The binder, an antibody Fv, covered a largely helical face and adjoining loops near the C-terminal end of a bacteriophage T5 Orf172 DNA-binding domain-containing protein. All structures and binding effects described here were inferred by computation, not observed.

Target sequence: MESGIYIVTLNNEASTSVNAHDPRIADRCIRVNRANCKIGKAKDLEARKKNYFTTFGEANVNFRILARLANIEVAETAIKAKLIHFRIRGTTGRPNEWLENIQAEEVIGVVLQTLKDLERMGRITIQSWGINTTNF

Starting binder: VH: EVQLQESGPGLAKPSQTLSLTCSVTGSSVTLNKINWIRKFPGNKLEYMGYIFGTLVKEYNPSLKSQISITRDTSKNHYYLQLNSVTTEDTATYYCARANFFYDYFDVWGTGTTVTVSS VL: DIVLTQSPASLPVSLGQRATISCRASKSVQSQGKNYIHWYQQKPGQPPKPLIYLASNLFSGVPARFSGSGSGTDFTLNIHPVEEEDAATYYCQHSLQVPKTFGGGTKLEIK

The two are predicted to dock like this:
């Protein structure tokens, strides 16, 4: 069981409800497609990935682990603060964890720099980087 | 092979805005952390700031009111703008790529010298 | 700001001897067991060239006669044996916090 921070991107062009698997609420939830992405935390990254497969279909989901670390709450809080302006707002006006109007690559850059800064300050310890940062 | 090359006006007058370009070639990476460093007469180095992607930026607090660093992704060009220059901004300006993990500068441009005088 | 004080400012040395350059930080540059100090070589008319990262790790392609040591606030660059091509100005730099800063430089001269 590995905990960490991940990004999800989608392949579907047609928008899909973030709760497409639950017909009771699916029509009232925001809709997302390949123009969107989500940053999340999980105590069990493999289990979390499977939840996205259930909602969107495995062929539509790109689940990428960005970093493995124990202090995922500290990490996610800092990341969310940096990305607040890109969070989709539904009819309630409350920010959703799904993002719009930003490329996934730029989001990855924000996340990686935030995590590095937190580690340098001693607030988290990165156990491993989930992506090849020599490409950054 | 990653290469960085600065370009700029060579000469500027006090109170003008200084604009410099860093061209990055030979890099297949999507995001480079590009930093600006200047070397004064007398050989002192000053770190100015960085951009990573288009959104992640950080400036030396001593320059915060004057400096802007931006990126044009279509040309893989990075820009430094320094407002309201004085003769004290006379320097050789470098762009440099930082190692992501530890922020040492692994690739430097050749530098462009700017003289600010009346 | 973390101030990096290099000594000596000028270092004449004979070929084949040892050159020792000091960098002292006004505040520790260590976090989680890593010392965020780096060394550069700059020859006239050239940009700085990286030599050492994280106090003691040799950058790729740098000759083994270069070495770095130290921890916390006190760091040393050693060159042994000194060769003619080592005539240059050497800078330390920290990357622990904002802003990153450089030492004032040490000019190594072959006498």
């Amino acid at each position: 069981m590995e905990s960490g921070i991940y990004i999800v991107t989608l392949n579907n062009e047609a928008s899909t409800s973030v709760n497409a698997h639950d017909p009771r609420i699916a029509d009232r939830c925001i809709r997302v497609n390949r123009a969107n992405c989500k940053i999340g935390k999980a105590k069990d990254l493999e289990a979390r990935k499977k939840n996205y497969f259930t909602t969107f279909g495995e062929a539509n989901v790109n689940f990428r682990i960005l970093a493995r670390l124990a202090n995922i709450e500290v990490a996610e809080t800092a990341i969310k603060a940096k990305l607040i302006h890109f969070r989709i707002r539904g009819t309630t006006g409350r920010p959703n964890e799904w993002l719009e109007n930003i490329q996934a690559e730029e989001v990855i850059g924000v996340v990686l720099q935030t995590l590095k800064d937190l580690e340098r300050m001693g607030r988290i310890t990165i156990q491993s980087w989930g992506i090849n940062t020599t490409n950054f | 092979e990653v290469q960085l090359q600065e370009s700029g006006p060579g000469l500027a007058k006090p109170s003008q805005t200084l604009s410099l370009t860093c061209s990055v070639t030979g890099s297949s990476v999507t995001l480079n952390k590009i930093n600006w460093i200047r070397k004064f007469p007398g050989n002192k180095l000053e770190y100015m700031g960085y951009i990573f992607g288009t959104l992640v930026k950080e400036y030396n607090p001593s320059l915060k009111s004057q400096i802007s660093i931006t990126r044009d992704t279509s040309k893989n060009h990075y820009y430094l703008q320094l407002n309201s220059v004085t003769t004290e901004d006379t320097a050789t300006y470098y762009c440099a790529r930082a190692n992501f993990f530890y922020d040492y500068f692994d690739v430097w441009g050749t530098g462009t010298t700017v003289t600010v005088s009346s | 700001d973390i101030v990096l004080t290099q000594s000596p400012a000028s270092l004449p040395v004979s070929l084949g001897q040892r050159a020792t350059i000091s960098c002292r930080a006004s505040k520790s540059v260590q976090s989680q067991g890593k010392n965020y100090i780096h060394w550069y070589q700059q020859k006239p008319g050239q940009p700085p060239k990286p030599l050492i990262y994280l106090a003691s790790n040799l950058f790729s392609g740098v000759p083994a006669r270069f070495s770095g040591s130290g921890s916390g606030t006190d760091f040393t660059l050693n060159i042994h044996p000194v060769e003619e091509e080592d005539a240059a100005t050497y800078y330390c730099q920290h990357s622990l916090q904002v802003p990153k800063t450089f030492g004032g430089g040490t000019k190594l001269e072959i006498k």

Numbering is sequential along each chain, and binder residues are marked heavy or light. Initially, heavy CDR-H1 and CDR-H2 covered target E105 to Q113 and F136, CDR-H3 reached K116, R120 and W129, and the light chain lay around R120. Each design was compared with the parent sequence, the best one up to that point.

## Design 1: heavy F100I, light S95R

Heavy F100 in CDR-H3 lay against target L112, K116 and W129, while light S95 grazed R120. With F100I and S95R, predicted association deteriorated sharply. No reliable pose emerged. Losing the aromatic ring or placing arginine near R120 could each have been responsible.

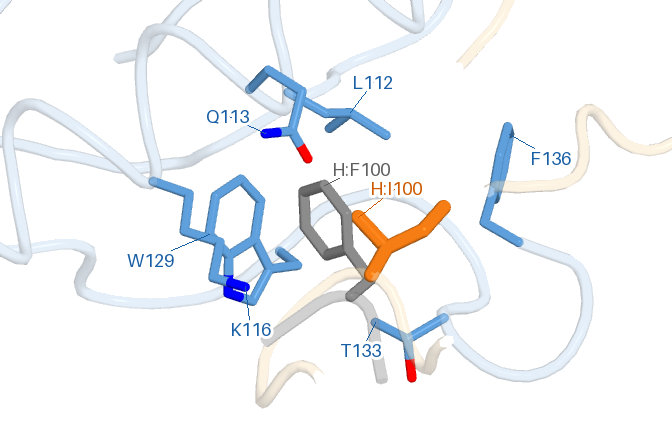
Heavy F100I near target L112, K116 and W129, with the old side chain gray, the new one orange and target residues blue. In every panel, a dashed line is a polar contact in that particular model; some don't hold up in repeat predictions, and the text doesn't count them.

## Design 2: light S31L

Light S31 in CDR-L1 hydrogen-bonded to the backbone of target R120. Variant S31L was predicted to enhance affinity and became the parent sequence. Leucine rested against R120, and heavy F101 gained a backbone hydrogen bond there, although heavy F100 left W129. Covering the arginine's aliphatic stem may have helped.

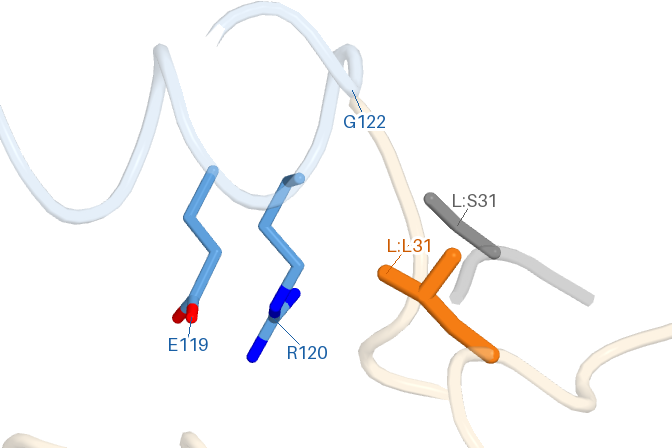
Light S31L beside target E119, R120 and G122.

## Design 3: heavy N32I, F101K

Heavy N32 had no lasting contact; heavy F101 touched target W129 and T133 and bonded to R120 through its backbone. N32I with F101K was expected to strengthen binding, and both were carried forward. Heavy K101 kept the R120 and W129 contacts, while heavy I32 and R97 met target F136. Better burial of F136 was plausible, but neither edit was tested alone.

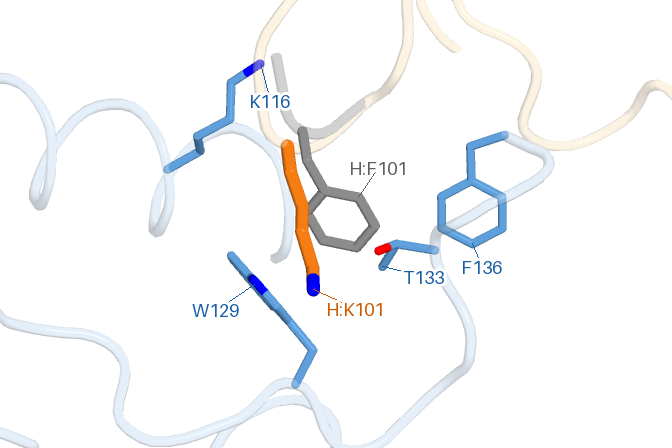
Heavy F101K with target K116, W129, T133 and F136.

## Design 4: heavy D103Y

Heavy D103 in CDR-H3 formed salt bridges with target K116 and R120. Modelled binding after D103Y was far worse than that of the parent sequence. Tyrosine touched both residues but could not offset their charge, the likely cost. Two contacts with target F136 also disappeared.

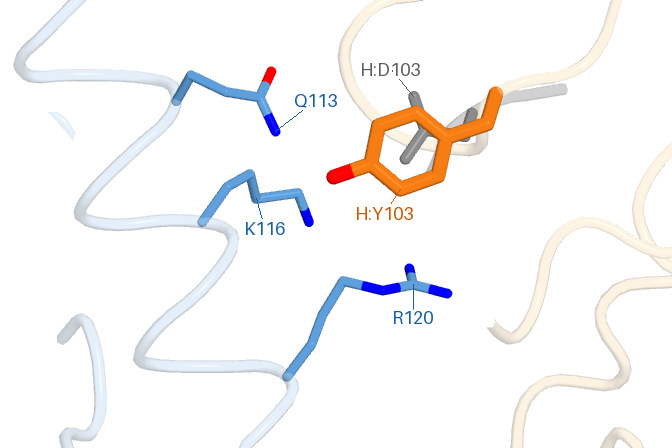
Heavy D103Y with target Q113, K116 and R120.

## Design 5: light L31D, L96F

Light L31 leaned on target R120, which light L96 only brushed. With L31D and L96F, the binder was predicted to bind about as tightly, so the parent sequence stayed. Light D31 formed a salt bridge to R120 and light F96 a backbone hydrogen bond, but heavy K101 and D103 lost their bonds to it. The arginine seemingly just traded partners.

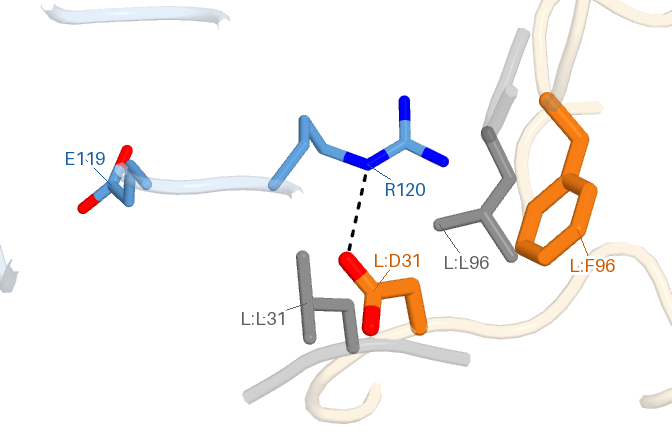
Light L31D and L96F near target E119 and R120.

## Design 6: heavy L55R, D103W

Heavy L55 in CDR-H2 contacted target I102 and E106, and heavy D103 paired with K116 and R120. With L55R and D103W, computed association fell steeply. The binder could not be placed with confidence. Losing the aspartate might have sufficed, leaving the effect of L55R unknown.

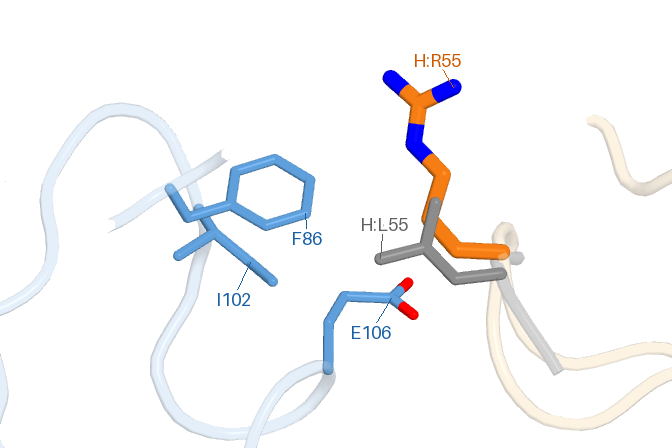
Heavy L55R, laid onto the earlier design's pose, near target F86, I102 and E106.

## Design 7: heavy T54K, F100D

Heavy T54 hydrogen-bonded to target E106, while heavy F100 nestled among L112, Q113, K116, W129, T133 and F136. The T54K and F100D variant was predicted to lower affinity greatly. Its pose was too uncertain to interpret. Aspartate probably suited that largely nonpolar pocket poorly, though losing the threonine may also have mattered.

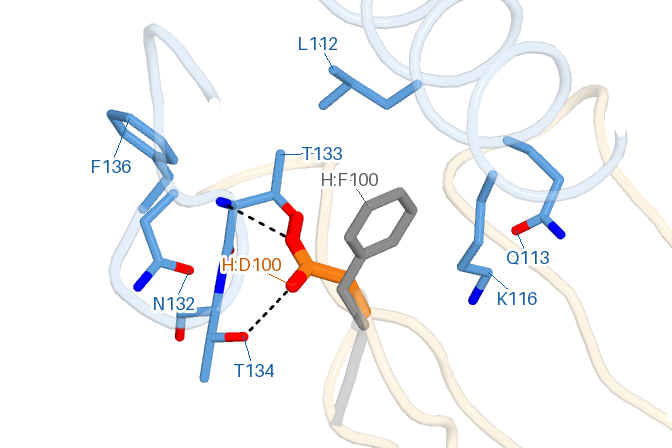
Heavy F100D with target L112, Q113, K116, T133 and F136.

## Design 8: heavy G53Y

Heavy G53 in CDR-H2 made only glancing contact with target E106. G53Y was expected to make binding much weaker. Tyrosine reached E105, E106 and G109, but heavy I32 and R97 left F136, and heavy K101 lost its bond to R120. A large ring against the helix may have shifted the binder.

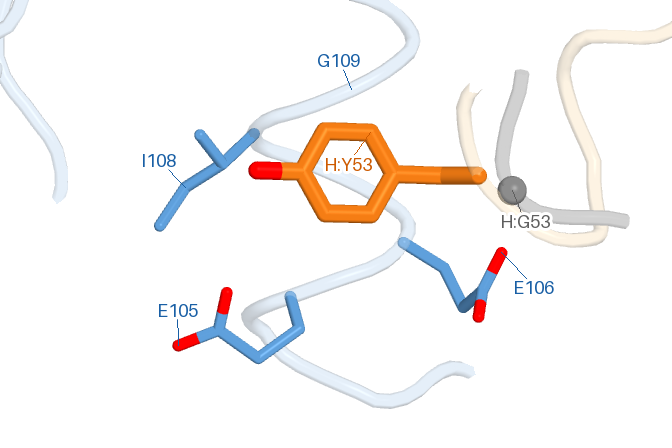
Heavy G53Y against target E105, E106, I108 and G109.

## Design 9: heavy R97V, light Q32K

Heavy R97 lay against target F136, and light Q32 skimmed E119, I124 and T125. Predicted binding after R97V and Q32K was worse than that of the parent sequence. Light K32 hydrogen-bonded to the E119 backbone, while heavy V97 scarcely reached F136. Reduced cover of that ring was a possible cause, though the edits were not separated.

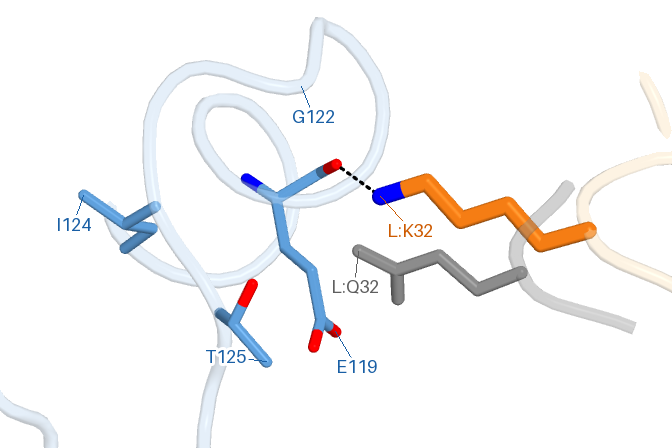
Light Q32K near target E119, G122, I124 and T125.

## Design 10: heavy F100Y, Y102E

Heavy F100 filled the pocket between target L112, W129 and F136, while heavy Y102 grazed R120. With F100Y and Y102E, the modelled binder bound far less tightly. Heavy Y100 hydrogen-bonded to the L112 and Q113 backbone but lost W129 and F136. Heavy E102 remained peripheral, and heavy D103 lost its bridge to R120. The hydroxyl may have repositioned the ring, or the added acid may have disturbed the loop.

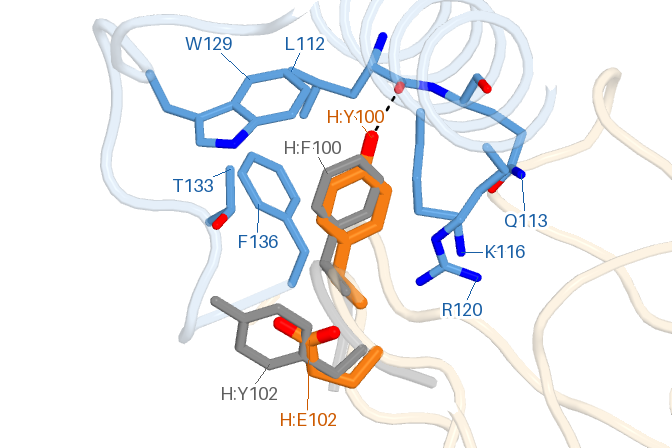
Heavy F100Y and Y102E with target L112, Q113, R120, W129 and F136.

## Design 11: light Q32R

Light Q32 in CDR-L1 had only faint contact with target E119, I124 and T125. With Q32R, predicted association held steady, and the edit was not kept. Arginine added a salt bridge and a hydrogen bond to E119. At this edge of the interface, competition from water may have cancelled their value.

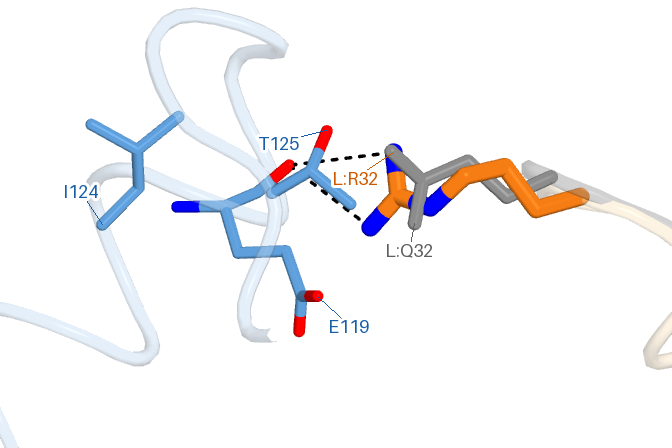
Light Q32R near target E119, I124 and T125.

## Design 12: heavy Y50W, V56I

In CDR-H2, heavy Y50 brushed target Q113, and heavy V56 sat against V110 and Q113. The Y50W and V56I variant was computed to lower affinity. Tryptophan pressed on Q113 and isoleucine kept valine's contacts, while heavy R97 left F136. The extra bulk may have nudged the binder, but the contacts gave no clear explanation.

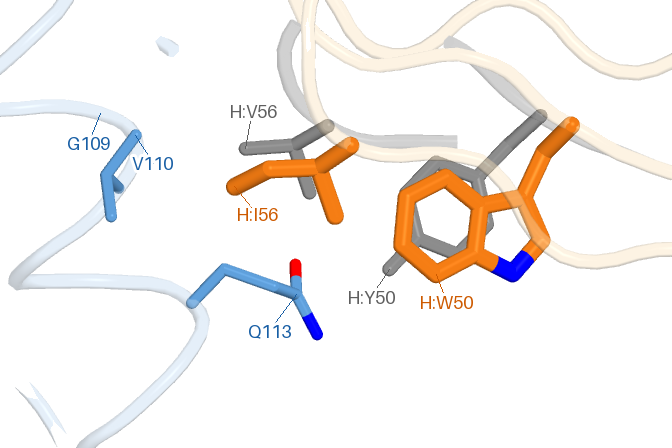
Heavy Y50W and V56I beside target G109, V110 and Q113.

## Design 13: heavy F52L, light Y36N

Heavy F52 covered target G109, Q113 and F136, and light Y36 flanked R120. F52L with Y36N was expected to leave binding about the same, and neither was retained. Leucine still reached G109 and F136, whereas asparagine nearly lost R120. Heavy K101 and D103 lost their R120 bonds too, perhaps offset by new light-chain hydrogen bonds to E119 and R120.

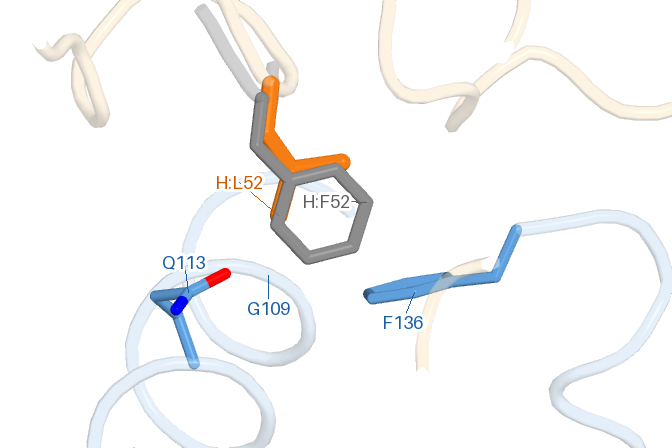
Heavy F52L with target G109, Q113 and F136.

## Design 14: heavy V56E, light L31F

Heavy V56 touched target V110 and Q113, and light L31 touched R120. Modelled binding after V56E and L31F was on par with the parent sequence, which stayed. Glutamate gained a salt bridge to target K82 but approached the like-charged D117, while phenylalanine spanned E119 and R120. These gains may have been balanced by lost F136 contacts and the broken bridge from heavy D103 to R120.

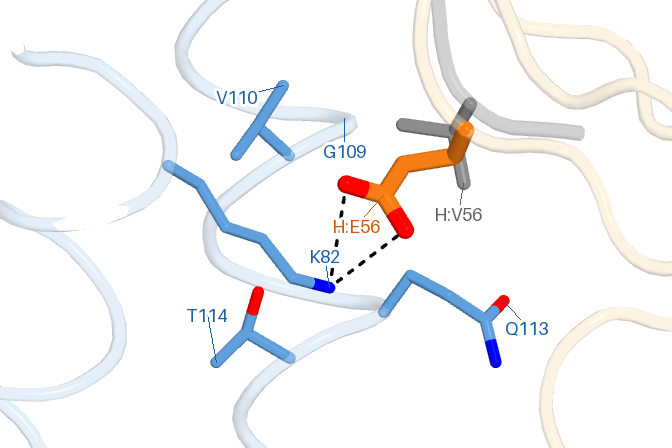
Heavy V56E near target K82, V110 and Q113.

## Design 15: heavy D103S

Heavy D103 bridged target K116 and R120. With D103S, the binder was predicted to bind much less tightly. Serine hydrogen-bonded to K116, but both salt bridges were gone. Since small and large neutral replacements fared similarly, charge probably mattered more than size.

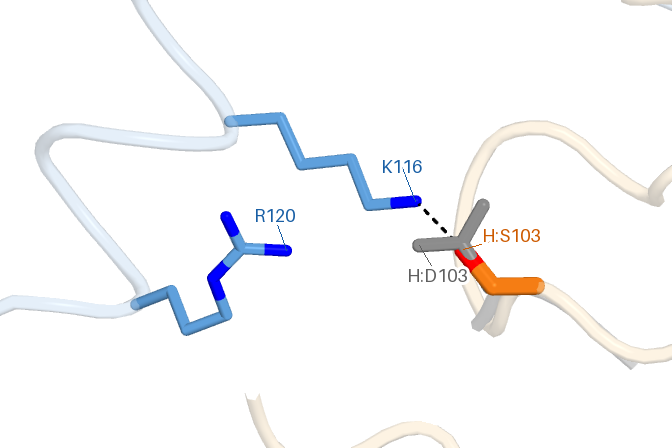
Heavy D103S facing target K116 and R120.

## Design 16: heavy K33H, light Y36F

Heavy K33 in CDR-H1 hydrogen-bonded to target Q113 but sat near the like-charged K116; light Y36 lay against R120. With K33H and Y36F, predicted association improved, and both edits were kept. Heavy H33 made a backbone-to-backbone hydrogen bond with F136, heavy Y50 took over bonding to Q113, and light F36 stayed against R120. Relief of charge repulsion was plausible, although neither edit was isolated.

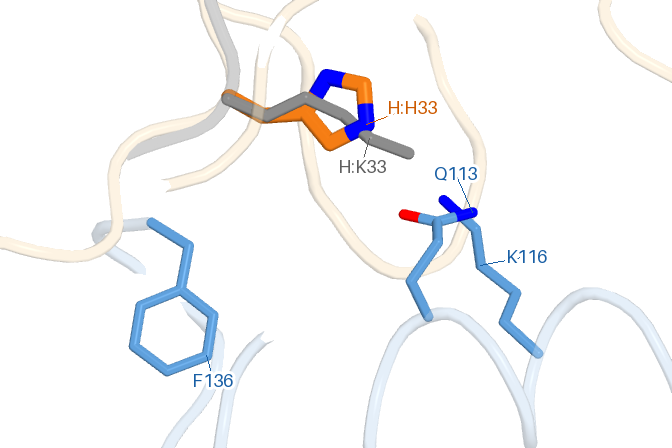
Heavy K33H near target Q113, K116 and F136.

## What the target wants from a binder

Design 16 was the best overall, with a confidently modelled interface and far better predicted binding than the start. It carried heavy N32I, K33H and F101K with light S31L and Y36F.

Final binder: VH: EVQLQESGPGLAKPSQTLSLTCSVTGSSVTLIHINWIRKFPGNKLEYMGYIFGTLVKEYNPSLKSQISITRDTSKNHYYLQLNSVTTEDTATYYCARANFKYDYFDVWGTGTTVTVSS VL: DIVLTQSPASLPVSLGQRATISCRASKSVQLQGKNFIHWYQQKPGQPPKPLIYLASNLFSGVPARFSGSGSGTDFTLNIHPVEEEDAATYYCQHSLQVPKTFGGGTKLEIK

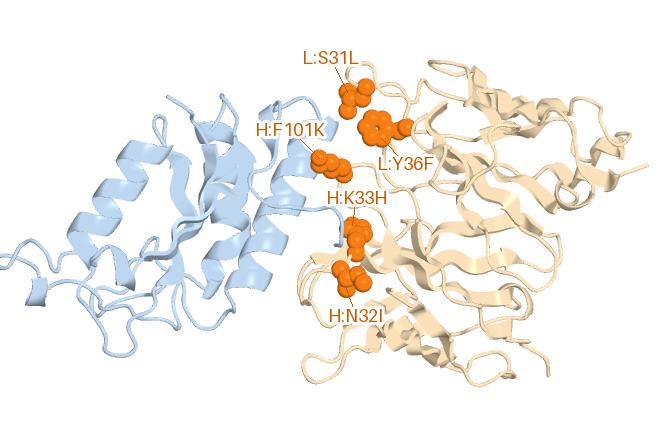
The final complex, with the target pale blue, the binder pale orange and side chains that differ from the start as orange spheres.

The predictions most clearly favored an acid at heavy 103, facing target K116 and R120. Its bridge to R120 could be lost amid other changes without a net penalty, but every replacement of the aspartate fared badly. They also favored phenylalanine at heavy 100, among target L112, W129 and F136, although its replacements always came with a second edit.

Around target F136, the favored arrangement was nonpolar cover from heavy L31, I32 and F52, joined by heavy R97 and H33. Along the helix, the best design kept heavy G53 small, with heavy T54 bonding to E106 and heavy Y50 to Q113. Beside target R120, leucine beat serine at light 31, though aspartate and phenylalanine were tolerated in paired edits.

The predictions argued against a neutral residue at heavy 103, a bulky one at heavy 53 and, less firmly, joint enlargement of heavy 50 and 56 or lysine at heavy 33. Extra salt bridges to target E119 or K82 brought no net predicted gain.